Client: Which surface of the target does this nanobody cover? The target is a DUF952 domain-containing protein from Chloroflexota.

Target sequence: MSEDHRIYHITTQKAWDQACSEGDYRADSLVSQGFIHCSRRDQALRVGNAFYKETPDLVLLHIDPTRLSAELRYDPPDHPSGTPPSTGEEERFPHLYGALNLEAVIAVTPMHLNDAGDYDERIFG

Starting nanobody: QVQLQESGGGLVQAGGSLRLSCAASGNISNLLSIGWYRQAPGKERELVASILLGFITYYADSVKGRFTISRDNAKNTVYLQMNSLKPEDTAVYYCAAERKRGLFDWGSPDSEPDYWGQGTQVTVSS

Consultant: It covers a largely hydrophobic patch including the target's Val47, Phe51, Pro77 and Phe93, with polar Asp28, Ser32 and Gln33 nearby and the loop around His79 alongside. Both chains are numbered sequentially, without an antibody scheme. All the structures and effects on binding here are computed predictions, not measurements. Each design is compared with the reference, the best design so far.

Client: What happens with D105N and W106H in CDR3?

Consultant: Predicted affinity falls sharply, and the binder has no reliable placement. In the reference, its Asp105 hydrogen-bonds to target Asp28 and Ser32, while its Trp106 lies against target His37, Val47, Pro77 and Phe93. A smaller, more polar histidine probably fills that space poorly, though losing the aspartate's charge may also matter.

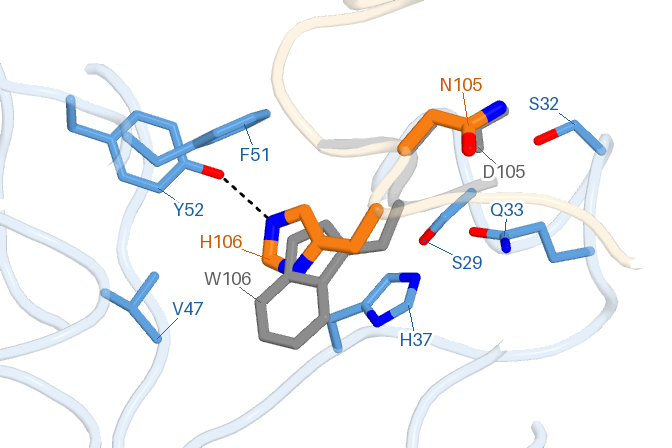
W106H and D105N near target Ser32, His37 and Val47, with old side chains gray, new ones orange and target residues blue. In every panel, a dashed line is a polar contact in that particular model; the text goes by what most predictions agree on, which may be fewer bonds.

Client: And L52I with Y58A, in CDR2?

Consultant: This design is expected to be a much weaker binder. Binder Leu52 normally rests on target Pro77, while binder Tyr58 bonds to that proline's backbone and meets target His79. Alanine lacks both ring and hydroxyl, a plausible cause, but there is no dependable complex to inspect.

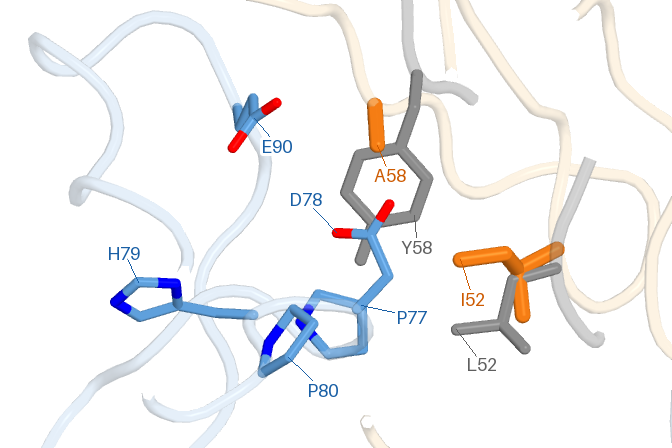
Y58A and L52I beside target Pro77, Asp78 and His79.

Client: How about S29L with S108R?

Consultant: The predicted effect is negative. Leu29 in CDR1 packs against target Glu54, which serine only grazes, and Arg108 in CDR3 stays peripheral. However, binder Leu103 and Phe104 lose their backbone hydrogen bonds to target Asp28, suggesting a CDR3 shift that outweighs the added packing.

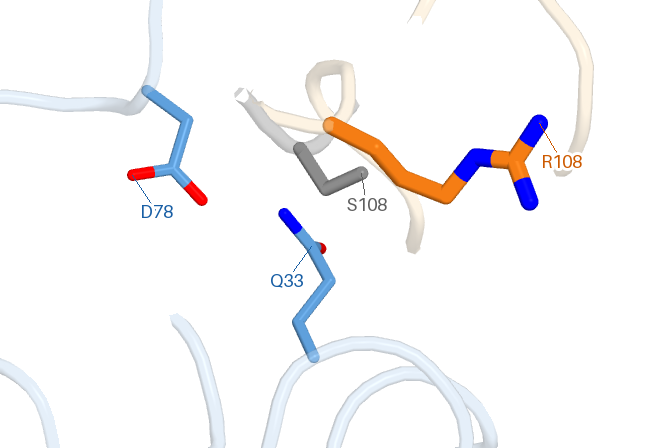
S108R with target Gln33 and Asp78.

Client: What do I56V and S108H do?

Consultant: Predicted affinity is lower. Val56 in CDR2 keeps isoleucine's contacts with target Pro77 and Phe93, and binder His108 now leans on target Ser32 and Gln33. Yet the same backbone bonds to target Asp28 disappear, so new contact again seems a poor trade for them.

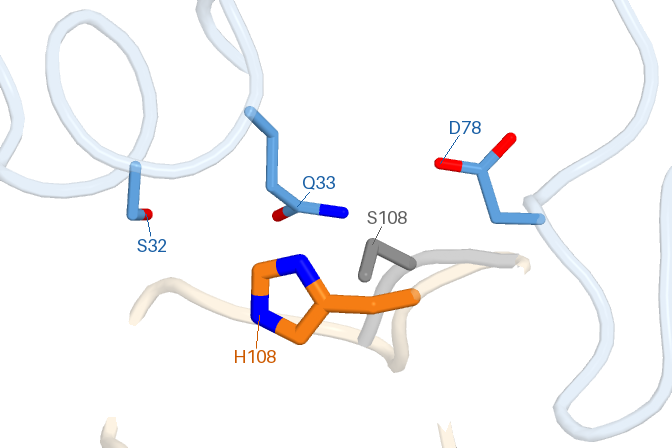
S108H with target Ser32, Gln33 and Asp78.

Client: Suppose the changes are L52N and S108M?

Consultant: That brings a large predicted loss, with no trustworthy bound arrangement. Asparagine puts a polar amide where binder Leu52 covers the nonpolar ring of target Pro77, and methionine adds bulk where serine just brushes target Gln33 and Asp78. Either could be responsible.

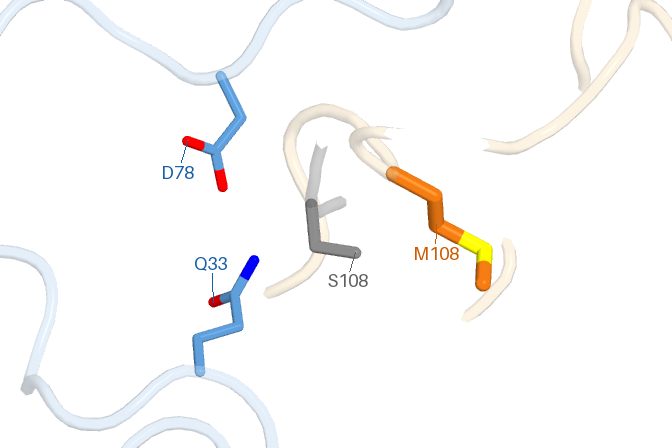
S108M near target Gln33 and Asp78.

Client: What about S50T and G107I?

Consultant: Predicted affinity falls steeply. In the reference, binder Ser50 hydrogen-bonds to target His79, and the backbone of binder Gly107 bonds to target Gln33. Branched side chains may crowd these spots or restrict the backbone, although the new contacts are too uncertain to read.

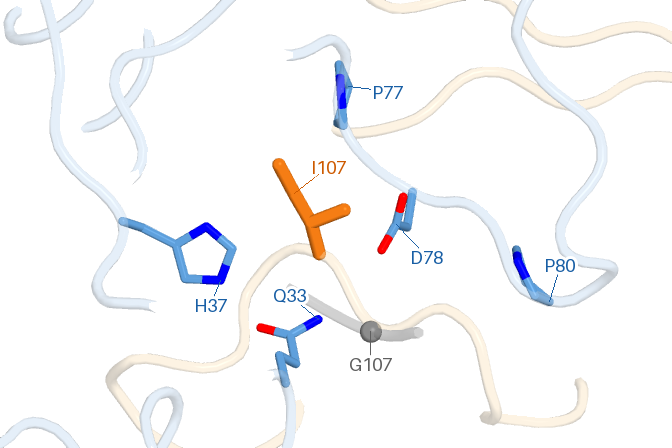
G107I among target Gln33, His37, Pro77 and Asp78.

Client: How does P109A with E112V fare?

Consultant: Predicted affinity rises, and this design becomes the reference. Like proline, binder Ala109 touches target Asp78, but its backbone hydrogen bond goes to target Ser81 instead of Gly82. Binder Ser111 also gains a backbone bond to that serine, which Val112 only skims in place of a glutamate with no steady contact. Removing proline may let CDR3 pair better with the target loop, but the two changes cannot be separated.

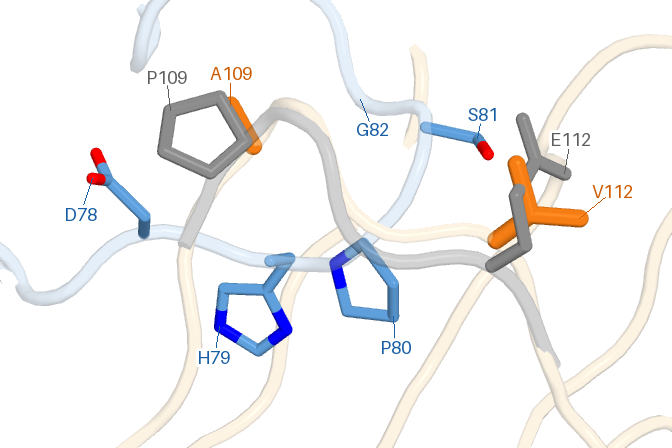
P109A and E112V along the target loop from Asp78 to Gly82.

Client: From there, what do K100P and W106Y give?

Consultant: A large predicted loss, and the binder's position is unresolved. Its Lys100 ordinarily lies against target Phe51; proline removes that long side chain and constrains the backbone. Tyrosine keeps binder position 106 aromatic but may not span target His37, Val47, Pro77 and Phe93 as tryptophan does.

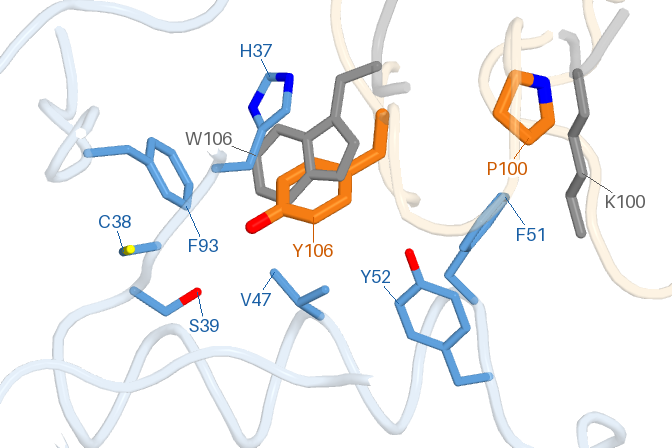
W106Y and K100P with target His37, Val47, Phe51 and Phe93.

Client: And F104Y together with D105K?

Consultant: The predicted effect is strongly negative, and no convincing complex emerges. Binder Phe104 sits against target Thr11, Asp28 and Tyr52 in the reference, where an added hydroxyl may not fit. Lysine replaces the aspartate that bonds to target Ser32 with a longer, oppositely charged side chain, another possible cause.

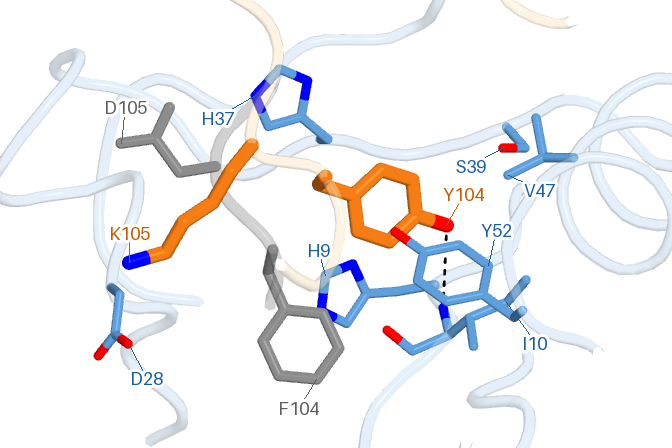
F104Y and D105K near target Asp28, His37 and Tyr52.

Client: What comes of S29D with F104L?

Consultant: Predicted affinity is much lower. Binder Asp29 has no steady contact, losing serine's faint touch on target Glu54. Binder Leu104 still meets target Thr11 and Tyr52, but binder residues 103 to 105 all lose their backbone bonds to target Asp28. The phenyl ring may help hold that stretch in place. A bond gained between binder Tyr37 and target Ser81 does not compensate.

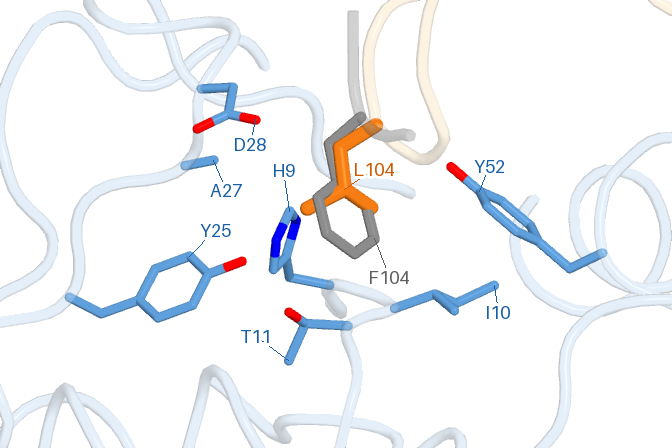
F104L with target Thr11, Ala27, Asp28 and Tyr52.

Client: How about L53I and G102A?

Consultant: The design is expected to be a far weaker binder, with no well-defined way of docking. In the reference, binder Leu53 contacts target Phe51, and binder Gly102 barely reaches target Asp28. Those contacts do not explain so large an effect from such small changes.

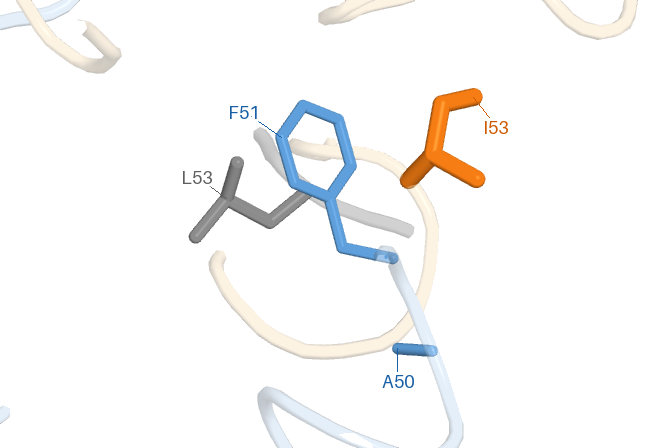
L53I laid onto the earlier design's pose, beside target Ala50 and Phe51.

Client: What happens with I56L and S111T?

Consultant: There is a predicted gain, so both changes join the reference. Binder Leu56 keeps contact with target Phe93 but leaves Pro77, and binder Phe55 loses its own contact with target Phe93. Binder Thr111 preserves serine's backbone bonds to target Ser81. The contacts offer no clear reason for the gain.

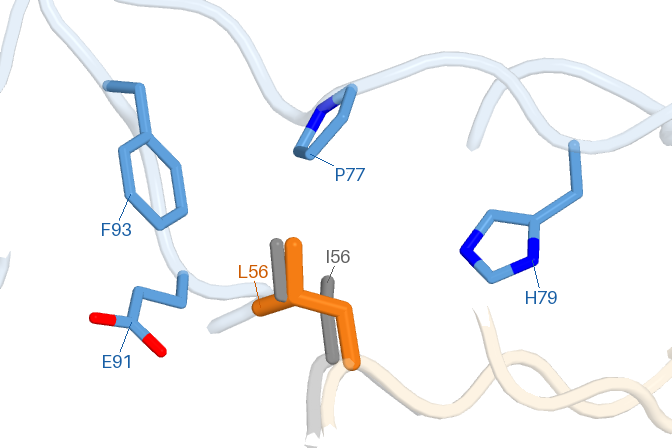
I56L with target Pro77, His79, Glu91 and Phe93.

Client: And W106Y paired with G107H?

Consultant: Predicted affinity falls a long way, leaving no credible placement. In the reference, both binder positions bond through their backbones to target Gln33. Shrinking the tryptophan while enlarging the glycine may distort that stretch. Tyrosine again comes with a second change, so its own cost is unknown.

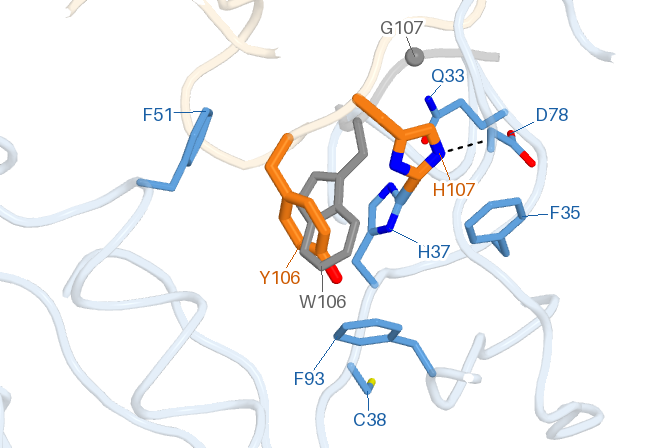
W106Y and G107H among target Gln33, His37, Asp78 and Phe93.

Client: What do L56V and S108G do?

Consultant: Their predicted effect is strongly negative. Binder Val56 reaches target Pro77 as well as Phe93, and binder Gly108 remains as marginal as serine. Binder Phe55 and Tyr58 gain packing, but binder Tyr37 and Glu98 lose their hold on target Pro80, and binder Leu103 loses its bond to target Asp28. These indirect losses may dominate.

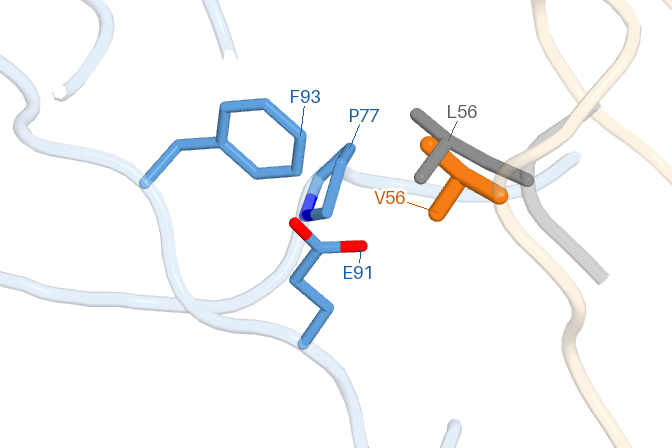
L56V beside target Pro77, Glu91 and Phe93.

Client: What if S108G comes with F104V?

Consultant: Predicted affinity is far lower. Binder Gly108 still hardly engages the target. Binder Val104 meets target His9 and Ala27 instead of Thr11, Asp28 and Tyr52, and loses the backbone bond to Asp28, perhaps because valine cannot fill the ring's place. Despite some new packing elsewhere, binder Lys64 loses a salt bridge to target Glu90, and binder Tyr37 and Tyr58 lose bonds to the target backbone at Pro80 and Thr83.

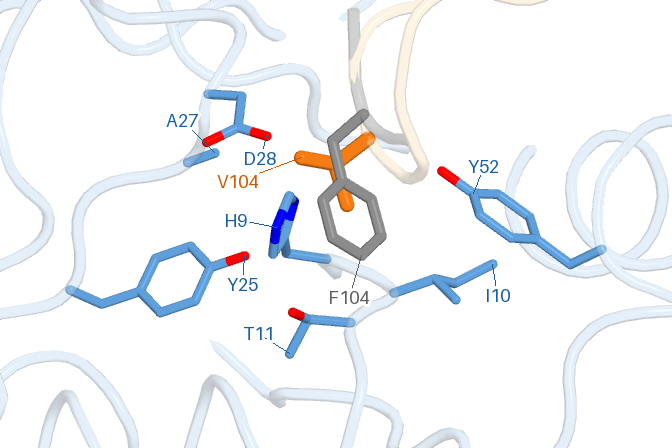
F104V with target His9, Thr11, Ala27, Asp28 and Tyr52.

Client: How does L56I with A109S fare?

Consultant: It shows a large predicted loss. Binder Ile56 regains target Pro77, while binder Ser109 trades packing on target Asp78 for packing and a backbone bond at Gly82. However, binder Tyr37 and Tyr58 lose their bonds to target Pro80 and Thr83, and binder Leu47 leaves target Ser81. That target loop seems less well seated.

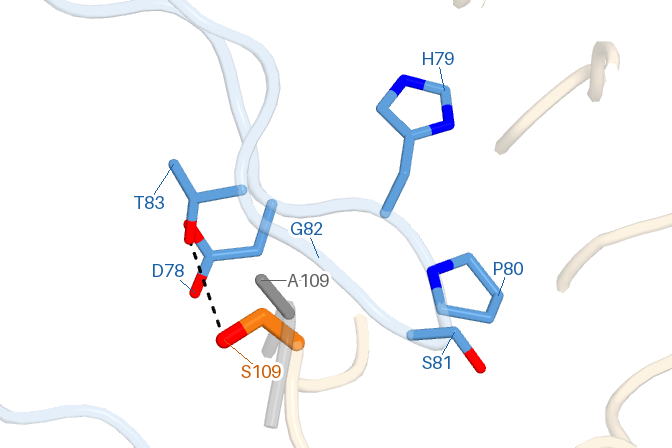
A109S along the target loop from Asp78 to Thr83.

Client: Which design is best overall?

Consultant: The one carrying I56L, P109A, S111T and E112V. Its predicted affinity is far higher than the starting nanobody's, and its modelled interface is moderately confident.

Final sequence: QVQLQESGGGLVQAGGSLRLSCAASGNISNLLSIGWYRQAPGKERELVASILLGFLTYYADSVKGRFTISRDNAKNTVYLQMNSLKPEDTAVYYCAAERKRGLFDWGSADTVPDYWGQGTQVTVSS

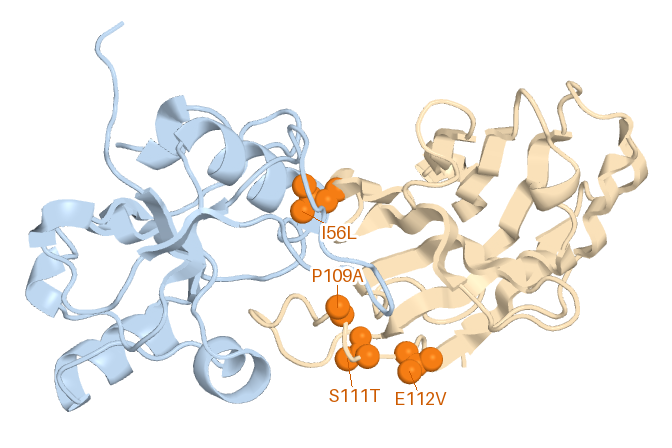
The whole final complex, with the target pale blue, the binder pale orange and side chains that differ from the start as orange spheres.

Client: So what does this target want from a binder?

Consultant: The predictions favor large aromatics in CDR3: Trp106 against the target's His37, Val47, Pro77 and Phe93, and Phe104 against its Thr11 and Tyr52. Around them, binder Leu103, Asp105 and Gly107 offer backbone bonds to target Asp28 and Gln33. CDR2 supplies hydrophobic cover through Leu52, Leu53, Phe55 and Leu56. The target loop from His79 to Thr83 is met by hydrogen bonds from binder Tyr37, Ser50 and Tyr58, and from the backbones of binder Ala109 and Thr111.

Because the changes come in pairs, single-position preferences remain inferences. Still, the predictions argue against shrinking the binder's aromatics at 58, 104 and 106, enlarging its glycines at 102 and 107, or replacing its Ser108. They also disfavor extra packing that comes at the cost of hydrogen bonds to target Asp28 or the loop around target Pro80.